Scientist: The target is a Fibrobacter succinogenes major paralogous domain-containing protein from Croceimicrobium, possibly just one domain of it: MKRYYILLLASLLIIAAKEGEESMTDHDGNTYHTTIVANYEVMAENYAVTKFRNGDPIYEAKSEEDWHSAAREGRPAYCKIEGPTGQEAASGYLYNWFVVRDPRGFAPEGWKVPSKAEFTEMLKEGDVHKSKSWAYGYRVLKESRKKVEKMIRKEEVNPNYPVYRLMFHASGMRGGFGKYKPILATKAYVMLEEYDKVYSIDSHAEEVDMDAWQGGFGVPVRLIRKLK

The starting design is a minibinder of 82 residues: MDKELAEAVYNNDVDDLSVKYIKRAMKAVRQERAELIEKAKEAGKMPPSVKFEFKELRDEYNLLKKKLKEKIDNGETEDDDD

In silico complex, binder last:
């Protein structure tokens, strides 16, 4: 008798936990929360795949010299998201742009690195706008999803702003020489599919893209899927 | 930049940094800029990506300078952390 009701309760908890959540699974077997913003499903966490779809490993750059060498050679690479002195700062990885169009396949089928137009459309149509602390709101940031939900219930954040569902981390980027930037935790970056573009999310300034961006920089990835 | 400063500036909102830490961060940004100049000279040319790294450092410095002014205008001093 006790066994049956315990199994029943566990089954009910599993069913309840599945309701109301979207997810994506990559070819490493990692599972990511996703959210709906306008006509897009978008990752609510930074991508962390370590191999291409064919099983080949993506090169892990473990030093400034490794990163700089990959940038010069146009070699697909990733590294950990670290602070300016090597502290791990966020989940997921930084990738150089050379992963995006590698024929071995970076994104899972049906998913892609957003174009500038797609990402801008998503933010505009999802009513995501510059506000004081929207990247800092995700610096609150190192918070679990449960803690963010608690803040919403306490009316500490506005749940209608998609920025609080996207969970952007002000994790910065890695420059072509292998240094992490910015020193302050003030910006989140999102890789775009165009070689010369990245989206910058700044809590204290206007958003910018970097039209002269070089593919050797390291930035986080948030994959999208367009909904019909 | 030393580990204590790096943890303070990376893990905290810039609005919450003390005058002491803001001044230390501004010095660190100047040092990073000097290092970037030396790396660019070593490479023997100025790659396009270096332009955007300079922009990031400039934007950081200007933000810190603004926050320093706000805190000083509000009566804060370096000794507030002691």
């Amino acid at each position: 008798m006790k066994r049956y009701y315990i199994l029943l309760l566990a089954s009910l908890l599993i069913i309840a936990a599945k309701e109301g959540e979207e997810s994506m699974t990559d070819h490493d077997g990692n599972t990511y929360h996703t959210t709906i913003v306008a006509n897009y499903e978008v990752m609510a966490e930074n991508y962390a795949v370590t191999k291409f779809r064919n099983g080949d490993p993506i090169y892990e750059a473990k030093s400034e010299e490794d990163w700089h060498s990959a940038a010069r050679e146009g070699r697909p690479a990733y590294c950990k998201i670290e602070g300016p002195t090597g502290q791990e700062a966020a989940s997921g990885y930084l990738y150089n742009w050379f992963v995006v169009r590698d024929p071995r396949g970076f994104a899972p089928e049906g998913w892609k690195v957003p174009s500038k137009a797609e990402f801008t459309e998503m933010l505009k149509e999802g009513d995501v706008h510059k506000s004081k602390s929207w990247a800092y709101g995700y610096r609150v940031l190192k918070e679990s999803r449960k803690k963010v939900e608690k803040m919403i219930r306490k009316e500490e954040v506005n749940p209608n702003y998609p920025v609080y569902r996207l969970m952007f981390h002000a994790s910065g980027m890695r420059g072509g020489f292998g240094k992490y930037k910015p020193i302050l935790a003030t910006k989140a970056y999102v890789m775009l599919e165009e070689y010369d573009k990245v989206y910058s999310i700044d809590s204290h300034a206007e958003e910018v893209d970097m039209d002269a961006w070089q593919g050797g920089f390291g930035v986080p990835v948030r994959l999208i899927r367009k909904l019909k | 930049m030393d580990k204590e400063l790096a943890e303070a500036v990376y893990n905290n909102d810039v609005d919450d940094l003390s005058v002491k830490y803001i001044k230390r961060a501004m010095k660190a940004v100047r040092q990073e800029r000097a290092e970037l100049i030396e790396k660019a000279k070593e490479a023997g040319k100025m790659p396009p990506s270096v332009k955007f790294e300079f922009k990031e450092l400039r934007d950081e410095y200007n933000l810190l300078k603004k926050k320093l002014k706000e805190k000083i205008d509000n009566g804060e001093t370096e000794d507030d952390d002691d």

What is the site like?

Colleague: The binder's first helix meets target loops around P84 and I183. Its second lies against the target's F177, and its third runs past the target's F217, K181, K187, L184 and H204, a mix of nonpolar surface and positive charge. All structures and outcomes here are predictions, with no measured affinity behind them.

Scientist: The first design combines E35L, E60N and L63I. What happens?

Colleague: The modelled interaction gets much weaker, with no reliable pose to inspect. In the starting binder, E35 forms a salt bridge with target K179, E60 hydrogen-bonds to the backbone of target I183 and L184, and L63 rests on target H204. Two negative charges go at once, but the blame can't be divided among the substitutions.

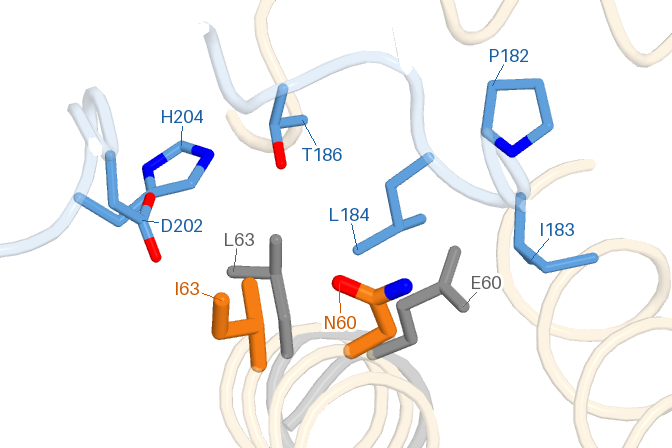
E60N and L63I near target I183, L184 and H204, with old side chains gray, new ones orange and target residues blue. Each close-up shows one of several predicted models, with close polar atoms joined by dashes; the description keeps to bonds found in a majority of the models.

Scientist: What about E53D alone?

Colleague: It is expected to reduce affinity sharply, and the binder has no clear placement. Its E53, in the third helix, lies against target G175 and F217 and pairs with target K181. Aspartate keeps the charge but is one carbon shorter, so reach probably matters here.

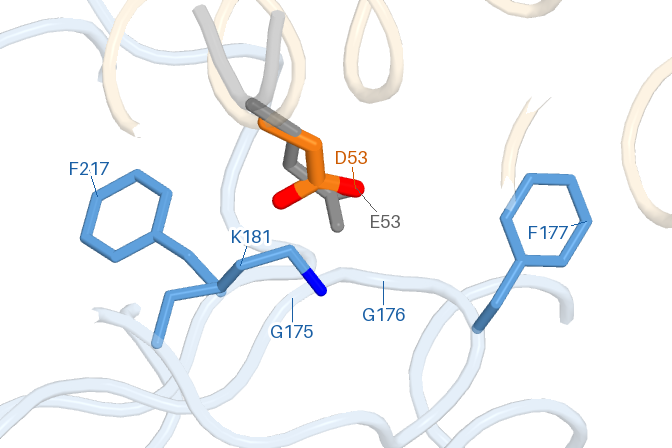
E53D with target G175, K181 and F217.

Scientist: And V29M, P48F and E60W together?

Colleague: Predicted affinity falls steeply, leaving the pose uncertain. Binder V29 originally touches target I183, while P48 only grazes target A212 and Q214. All the new side chains are larger, and tryptophan cannot accept the hydrogen bonds that E60 does, but no single cause is isolated.

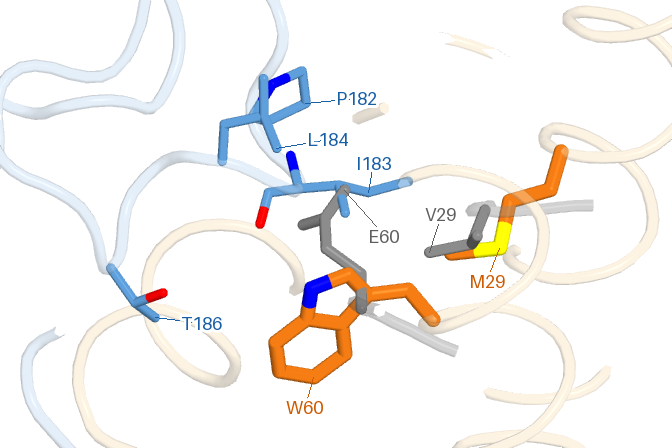
E60W and V29M beside target P182, I183 and L184.

Scientist: How does the design with L36P, P47Q and D59L fare?

Colleague: Its modelled interaction is far weaker, without a trustworthy pose. Binder L36 normally sits on target F177, which P47 brushes, and D59 pairs with target K187. Proline could disrupt the second helix, and leucine cannot form the salt bridge. Either might contribute.

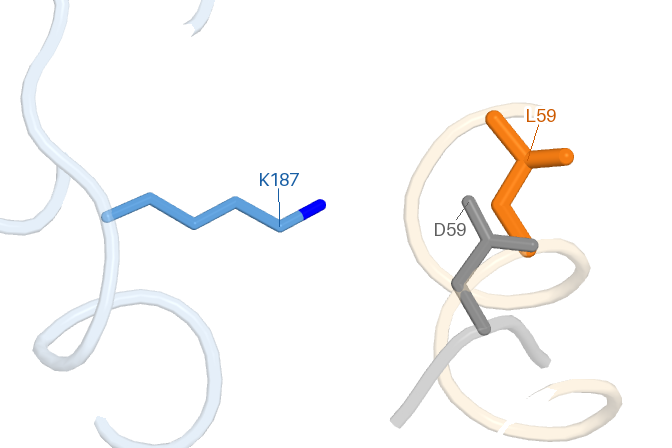
D59L next to target K187.

Scientist: What does V9F do in the first helix?

Colleague: It is expected to reduce affinity. The binder's valine touches target I183 and L184, whereas phenylalanine keeps only L184. Contact with target P84 also passes from binder Y10 to A6, suggesting that the larger ring nudges the helix out of place.

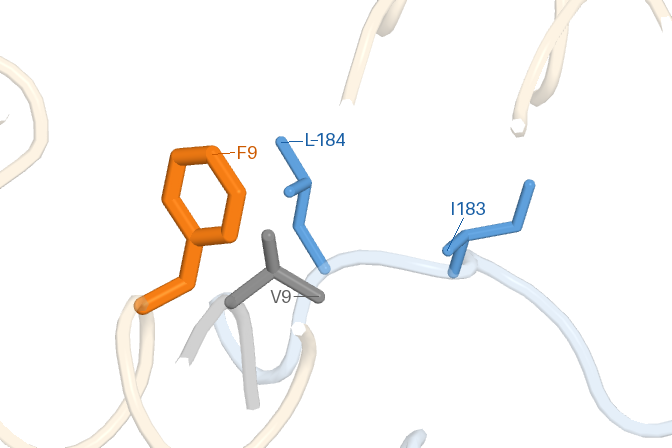
V9F with target I183 and L184.

Scientist: And E60Q by itself?

Colleague: The modelled interaction gets weaker. Glutamine still touches target L184 but loses P182, I183 and the backbone hydrogen bonds, and binder L57 leaves target K181. A new salt bridge from binder E32 to target K179 doesn't compensate. Since glutamine is about the size of glutamate, the likely difference is the carboxylate, a better acceptor for backbone NH groups than a neutral amide.

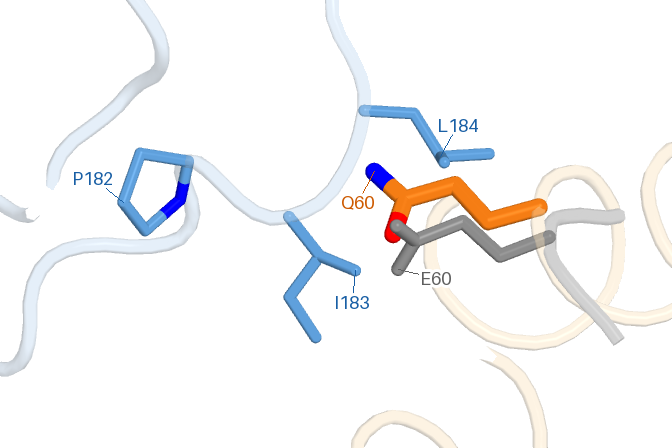
E60Q beside target P182, I183 and L184.

Scientist: What about D15W, in the loop after the first helix?

Colleague: Expected affinity goes down. The aspartate hardly reaches target H204, while tryptophan settles against it, and binder N12 gains a backbone hydrogen bond to target K142. Those added contacts don't explain the decline.

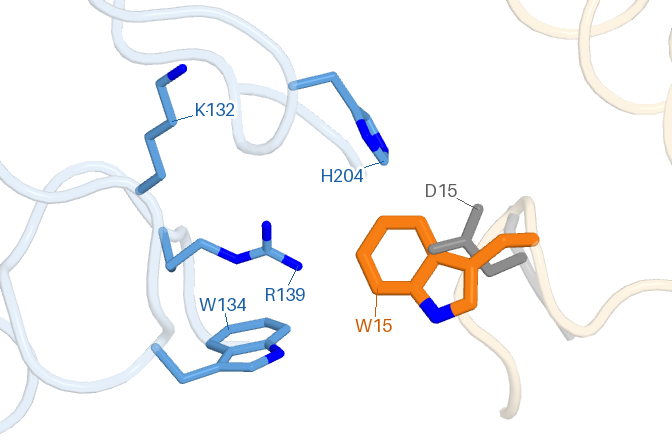
D15W among target K132, W134, R139 and H204.

Scientist: How does Y10L compare?

Colleague: Predicted affinity is essentially unchanged. The binder's tyrosine covers target G83, P84, A89 and A185, and leucine retains just P84. Elsewhere, binder K55 pairs with target D209 and binder F52 leaves target M210. The tyrosine's wider coverage appears dispensable, and the starting design remains the running best.

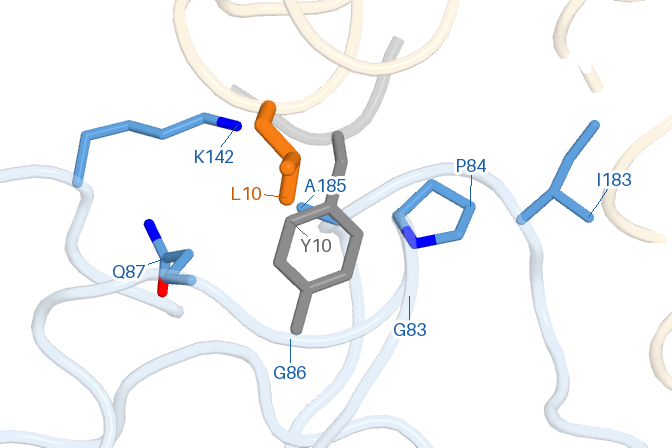
Y10L with target G83, P84 and A185.

Scientist: Next are D2T, K3L and E53Y.

Colleague: Together they are expected to reduce affinity greatly, and no dependable pose emerges. Binder D2 and K3 only skim target T85, whereas E53 has the salt bridge to target K181. Losing that is a plausible cause, given E53D, though the other substitutions may contribute.

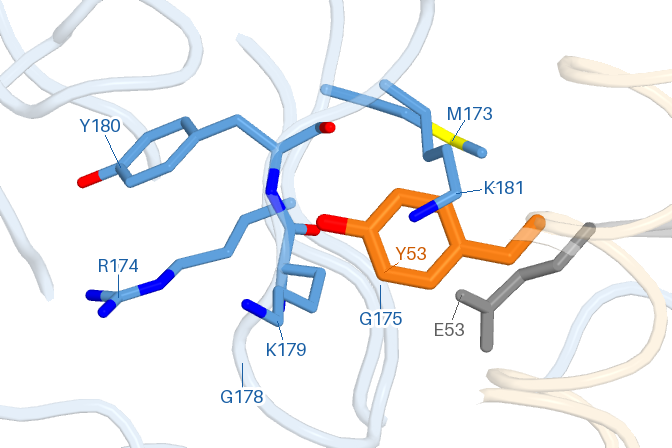
E53Y laid onto the earlier design's pose, near target M173, G175 and K181.

Scientist: What happens with L36K alone?

Colleague: The modelled interaction weakens drastically, and the binder's position becomes uncertain. Leucine offers a nonpolar surface to the ring of target F177. Lysine brings a charge that is costly to bury, in a region that already holds target lysines. This position probably needs a hydrophobic side chain that suits a helix.

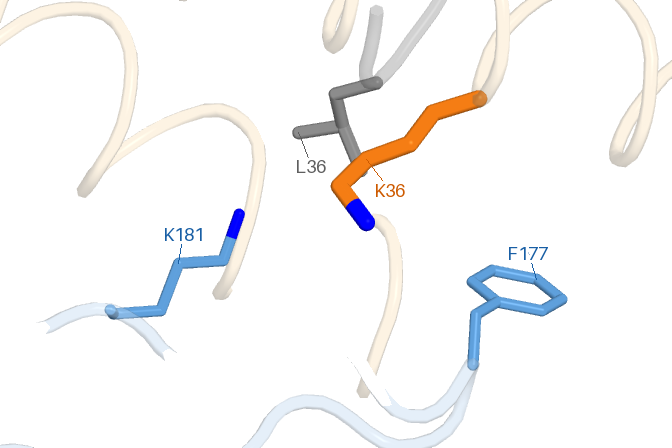
L36K near target F177 and K181.

Scientist: And K39E, a turn further along that helix?

Colleague: This substitution is expected to reduce affinity. Like the lysine, glutamate touches target F177, and it adds target K179, but it also sits close to the target's E64. Repulsion between the two acids may outweigh new hydrogen bonds elsewhere, such as binder S49 to target Q214.

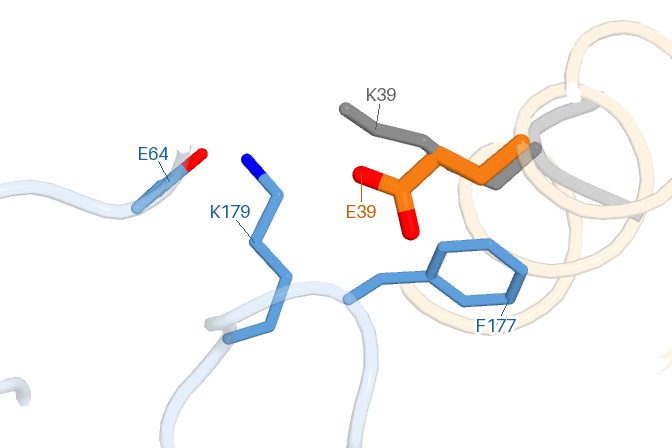
K39E with target E64, F177 and K179.

Scientist: What comes of E7M, Y10W and S49G?

Colleague: The modelled interaction gets stronger. Binder E7 has no lasting contact, but methionine lies against target T85 and Q87. W10 keeps target P84, A89 and A185, gives up G83, and extends to T85, S171, I183 and L184. G49 loosens the serine's contact with target Q214 and F217, while binder D13 gains a salt bridge to target K142.

Broader packing by the first helix is a reasonable explanation, although no substitution can take the credit alone. All three carry forward in the new running best.

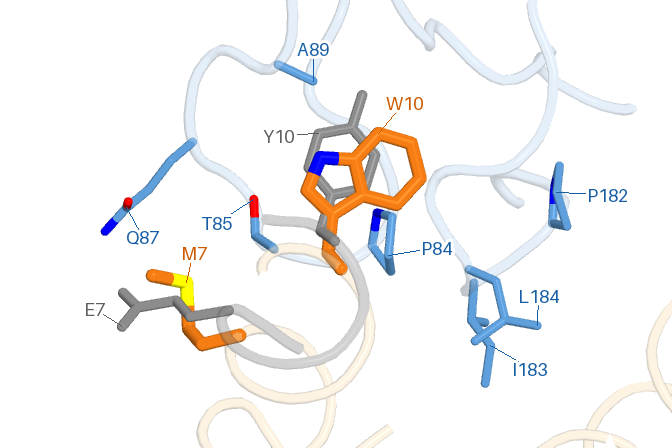
Y10W and E7M against target P84, T85, Q87, I183 and L184.

Scientist: On that background, what about A40L, E60F and L63Q?

Colleague: Expected affinity drops a long way, and the pose shifts. Binder position 40 still only brushes target F177, and Q63 trades packing on target H204 for a hydrogen bond to it. F60 touches target I183 and L184 but cannot hydrogen-bond to their backbone, and binder W10 loses both residues. That fits a need for an acceptor at position 60, without isolating it.

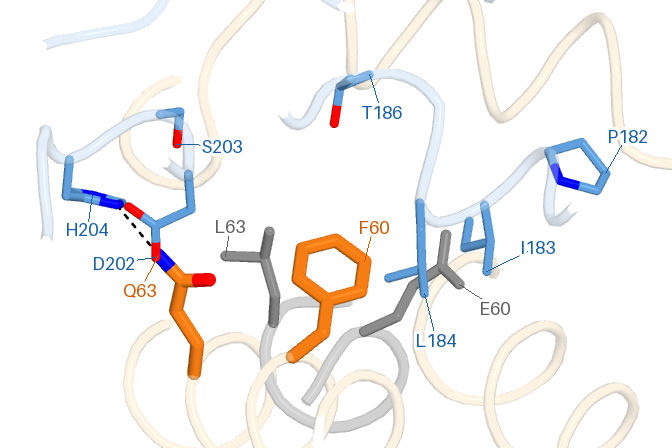
E60F and L63Q near target I183, L184 and H204.

Scientist: And E60D alone?

Colleague: It is expected to enhance affinity. Aspartate keeps the hydrogen bonds to the backbone of target I183 and L184 and stays against P182 and I183, though it no longer packs against L184. Binder E56 now lies against target K181, and binder D59 against target K187, albeit near the like charge of target D202.

The shorter side chain may let the third helix settle closer while preserving the carboxylate that the other replacements at position 60 lack. D60 joins the running best.

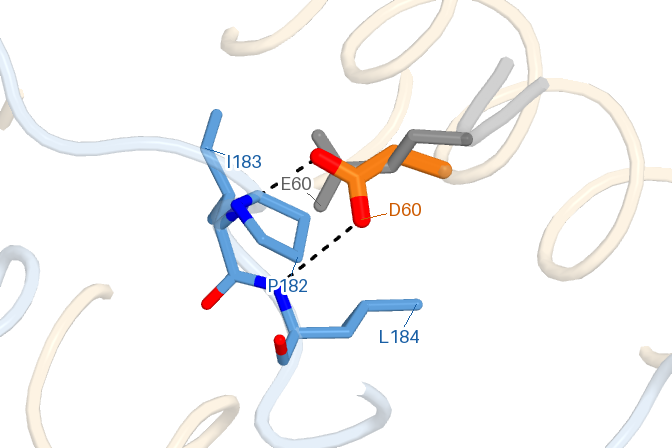
E60D with target P182, I183 and L184.

Scientist: How do M7H, K55W and L63H do?

Colleague: They weaken the modelled interaction. Binder H7 keeps methionine's contacts with target T85 and Q87. W55 removes a positive charge near target K187 but finds no stable partner. H63 retains target L184 and loses H204, and binder D59 stops packing against target K187. Looser packing along the third helix may be responsible.

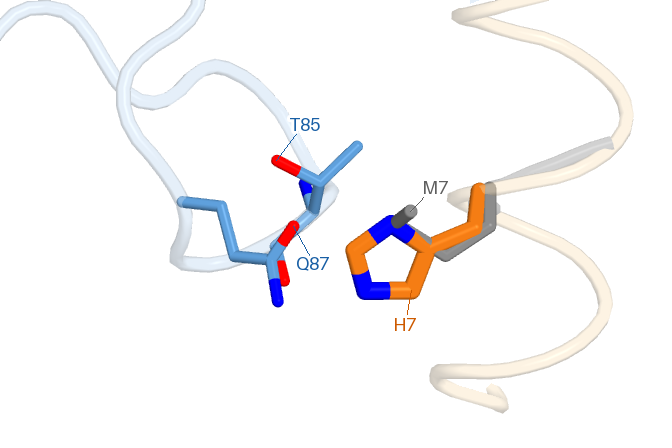
M7H beside target T85 and Q87.

Scientist: What about K3N, D13S and L63Y?

Colleague: A large reduction in affinity is predicted. Binder N3 loses the lysine's faint contact with target T85 and G86, and S13, like the aspartate, just grazes target K142. Y63 adds target T186 to L184 and H204. Meanwhile, binder A6, M7 and W10 lose target T85, Q87 and I183, respectively. The first helix seems less well seated, though which substitution causes that is unclear.

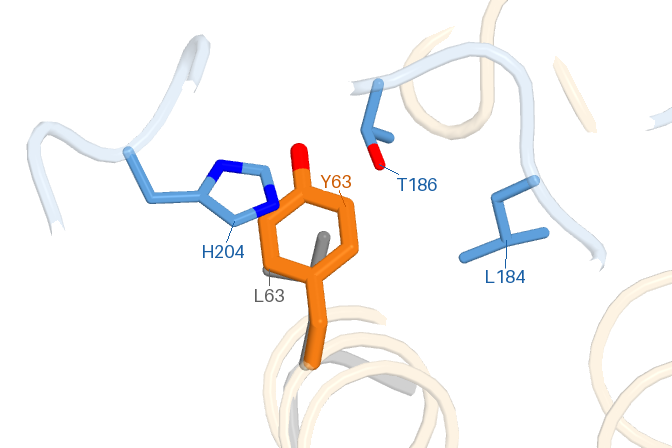
L63Y with target L184, T186 and H204.

Scientist: And the design with E35S, L63K and L64I?

Colleague: The modelled interaction is weaker than in the running best. Binder S35 gives up a marginal contact with target K179, and I64 stays on target L184. K63 keeps leucine's partners and gains a hydrogen bond to target T186 and a salt bridge to target D202, but approaches the positive target K187. Binder W10 also loses target S171, I183 and L184, which may cost more than the new polar contacts supply.

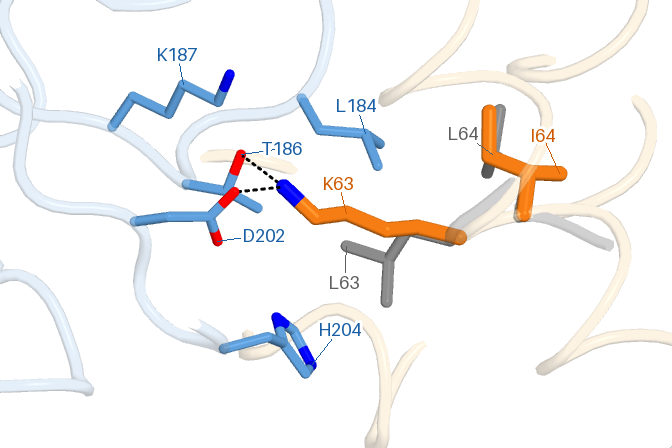
L63K and L64I near target L184, T186, K187, D202 and H204.

Scientist: What do M7V, P47W and E56W give?

Colleague: They are expected to reduce affinity. Binder V7 keeps target T85 but not Q87, while W47 gains packing on target A71, G176 and F177. W56 lies against target M173, K181 and F217, sacrificing glutamate's salt bridge to target K187 and hydrogen bond to target Y189. The added aromatic surface may not repay those losses, though the substitutions can't be separated.

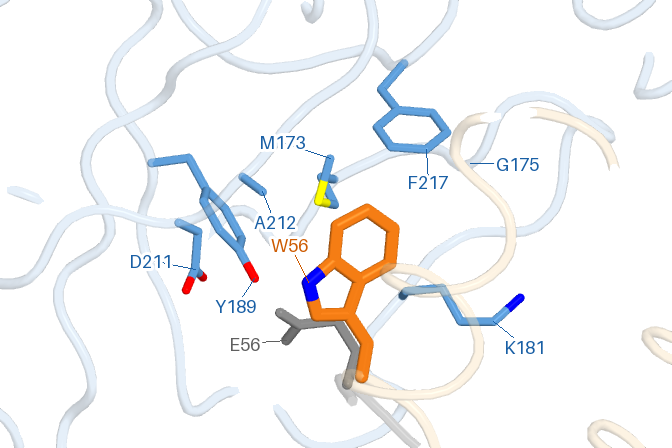
E56W among target M173, K181, Y189 and F217.

Scientist: Which design is best overall?

Colleague: The one carrying E7M, Y10W, S49G and E60D. Its modelled interaction is much stronger than the starting design's, and its interface is predicted with confidence.

Its sequence is: MDKELAMAVWNNDVDDLSVKYIKRAMKAVRQERAELIEKAKEAGKMPPGVKFEFKELRDDYNLLKKKLKEKIDNGETEDDDD

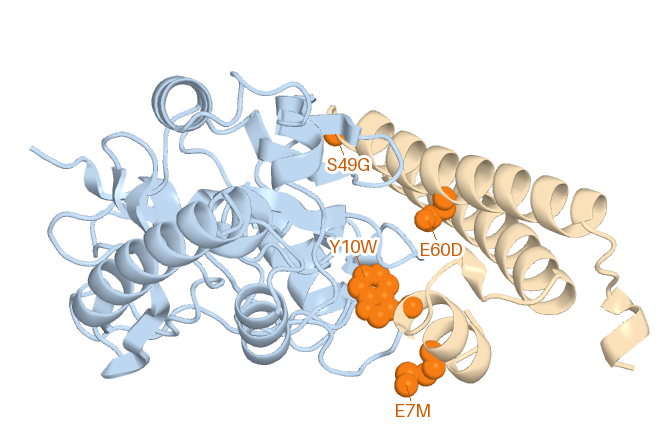
The whole final complex, with the target pale blue, the binder pale orange and side chains that differ from the start as orange spheres.

Scientist: So what does this target want from a binder?

Colleague: The predictions favor acids of the right length on the binder's third helix: glutamate at 53 for target K181, and aspartate at 60 for the backbone of target I183 and L184. Binder E56 and D59 both pair with target K187 and seem worth keeping, though neither is changed alone.

Around them, the models favor nonpolar packing: binder L36 on target F177, a compact V9 on target L184, and M7 with W10 across the loops holding target T85 and I183, a pair supported only together with G49. Binder F52 covers target F217, and L63 and L64 meet target L184. No design that replaces L63 improves, but all of those carry other substitutions.

They disfavor shortening binder E53, removing the carboxylate at 60, putting lysine at 36, or placing an acid at 39 near target E64. Aromatic bulk at binder positions 9 and 15 also lowers predicted affinity, even where it adds contact.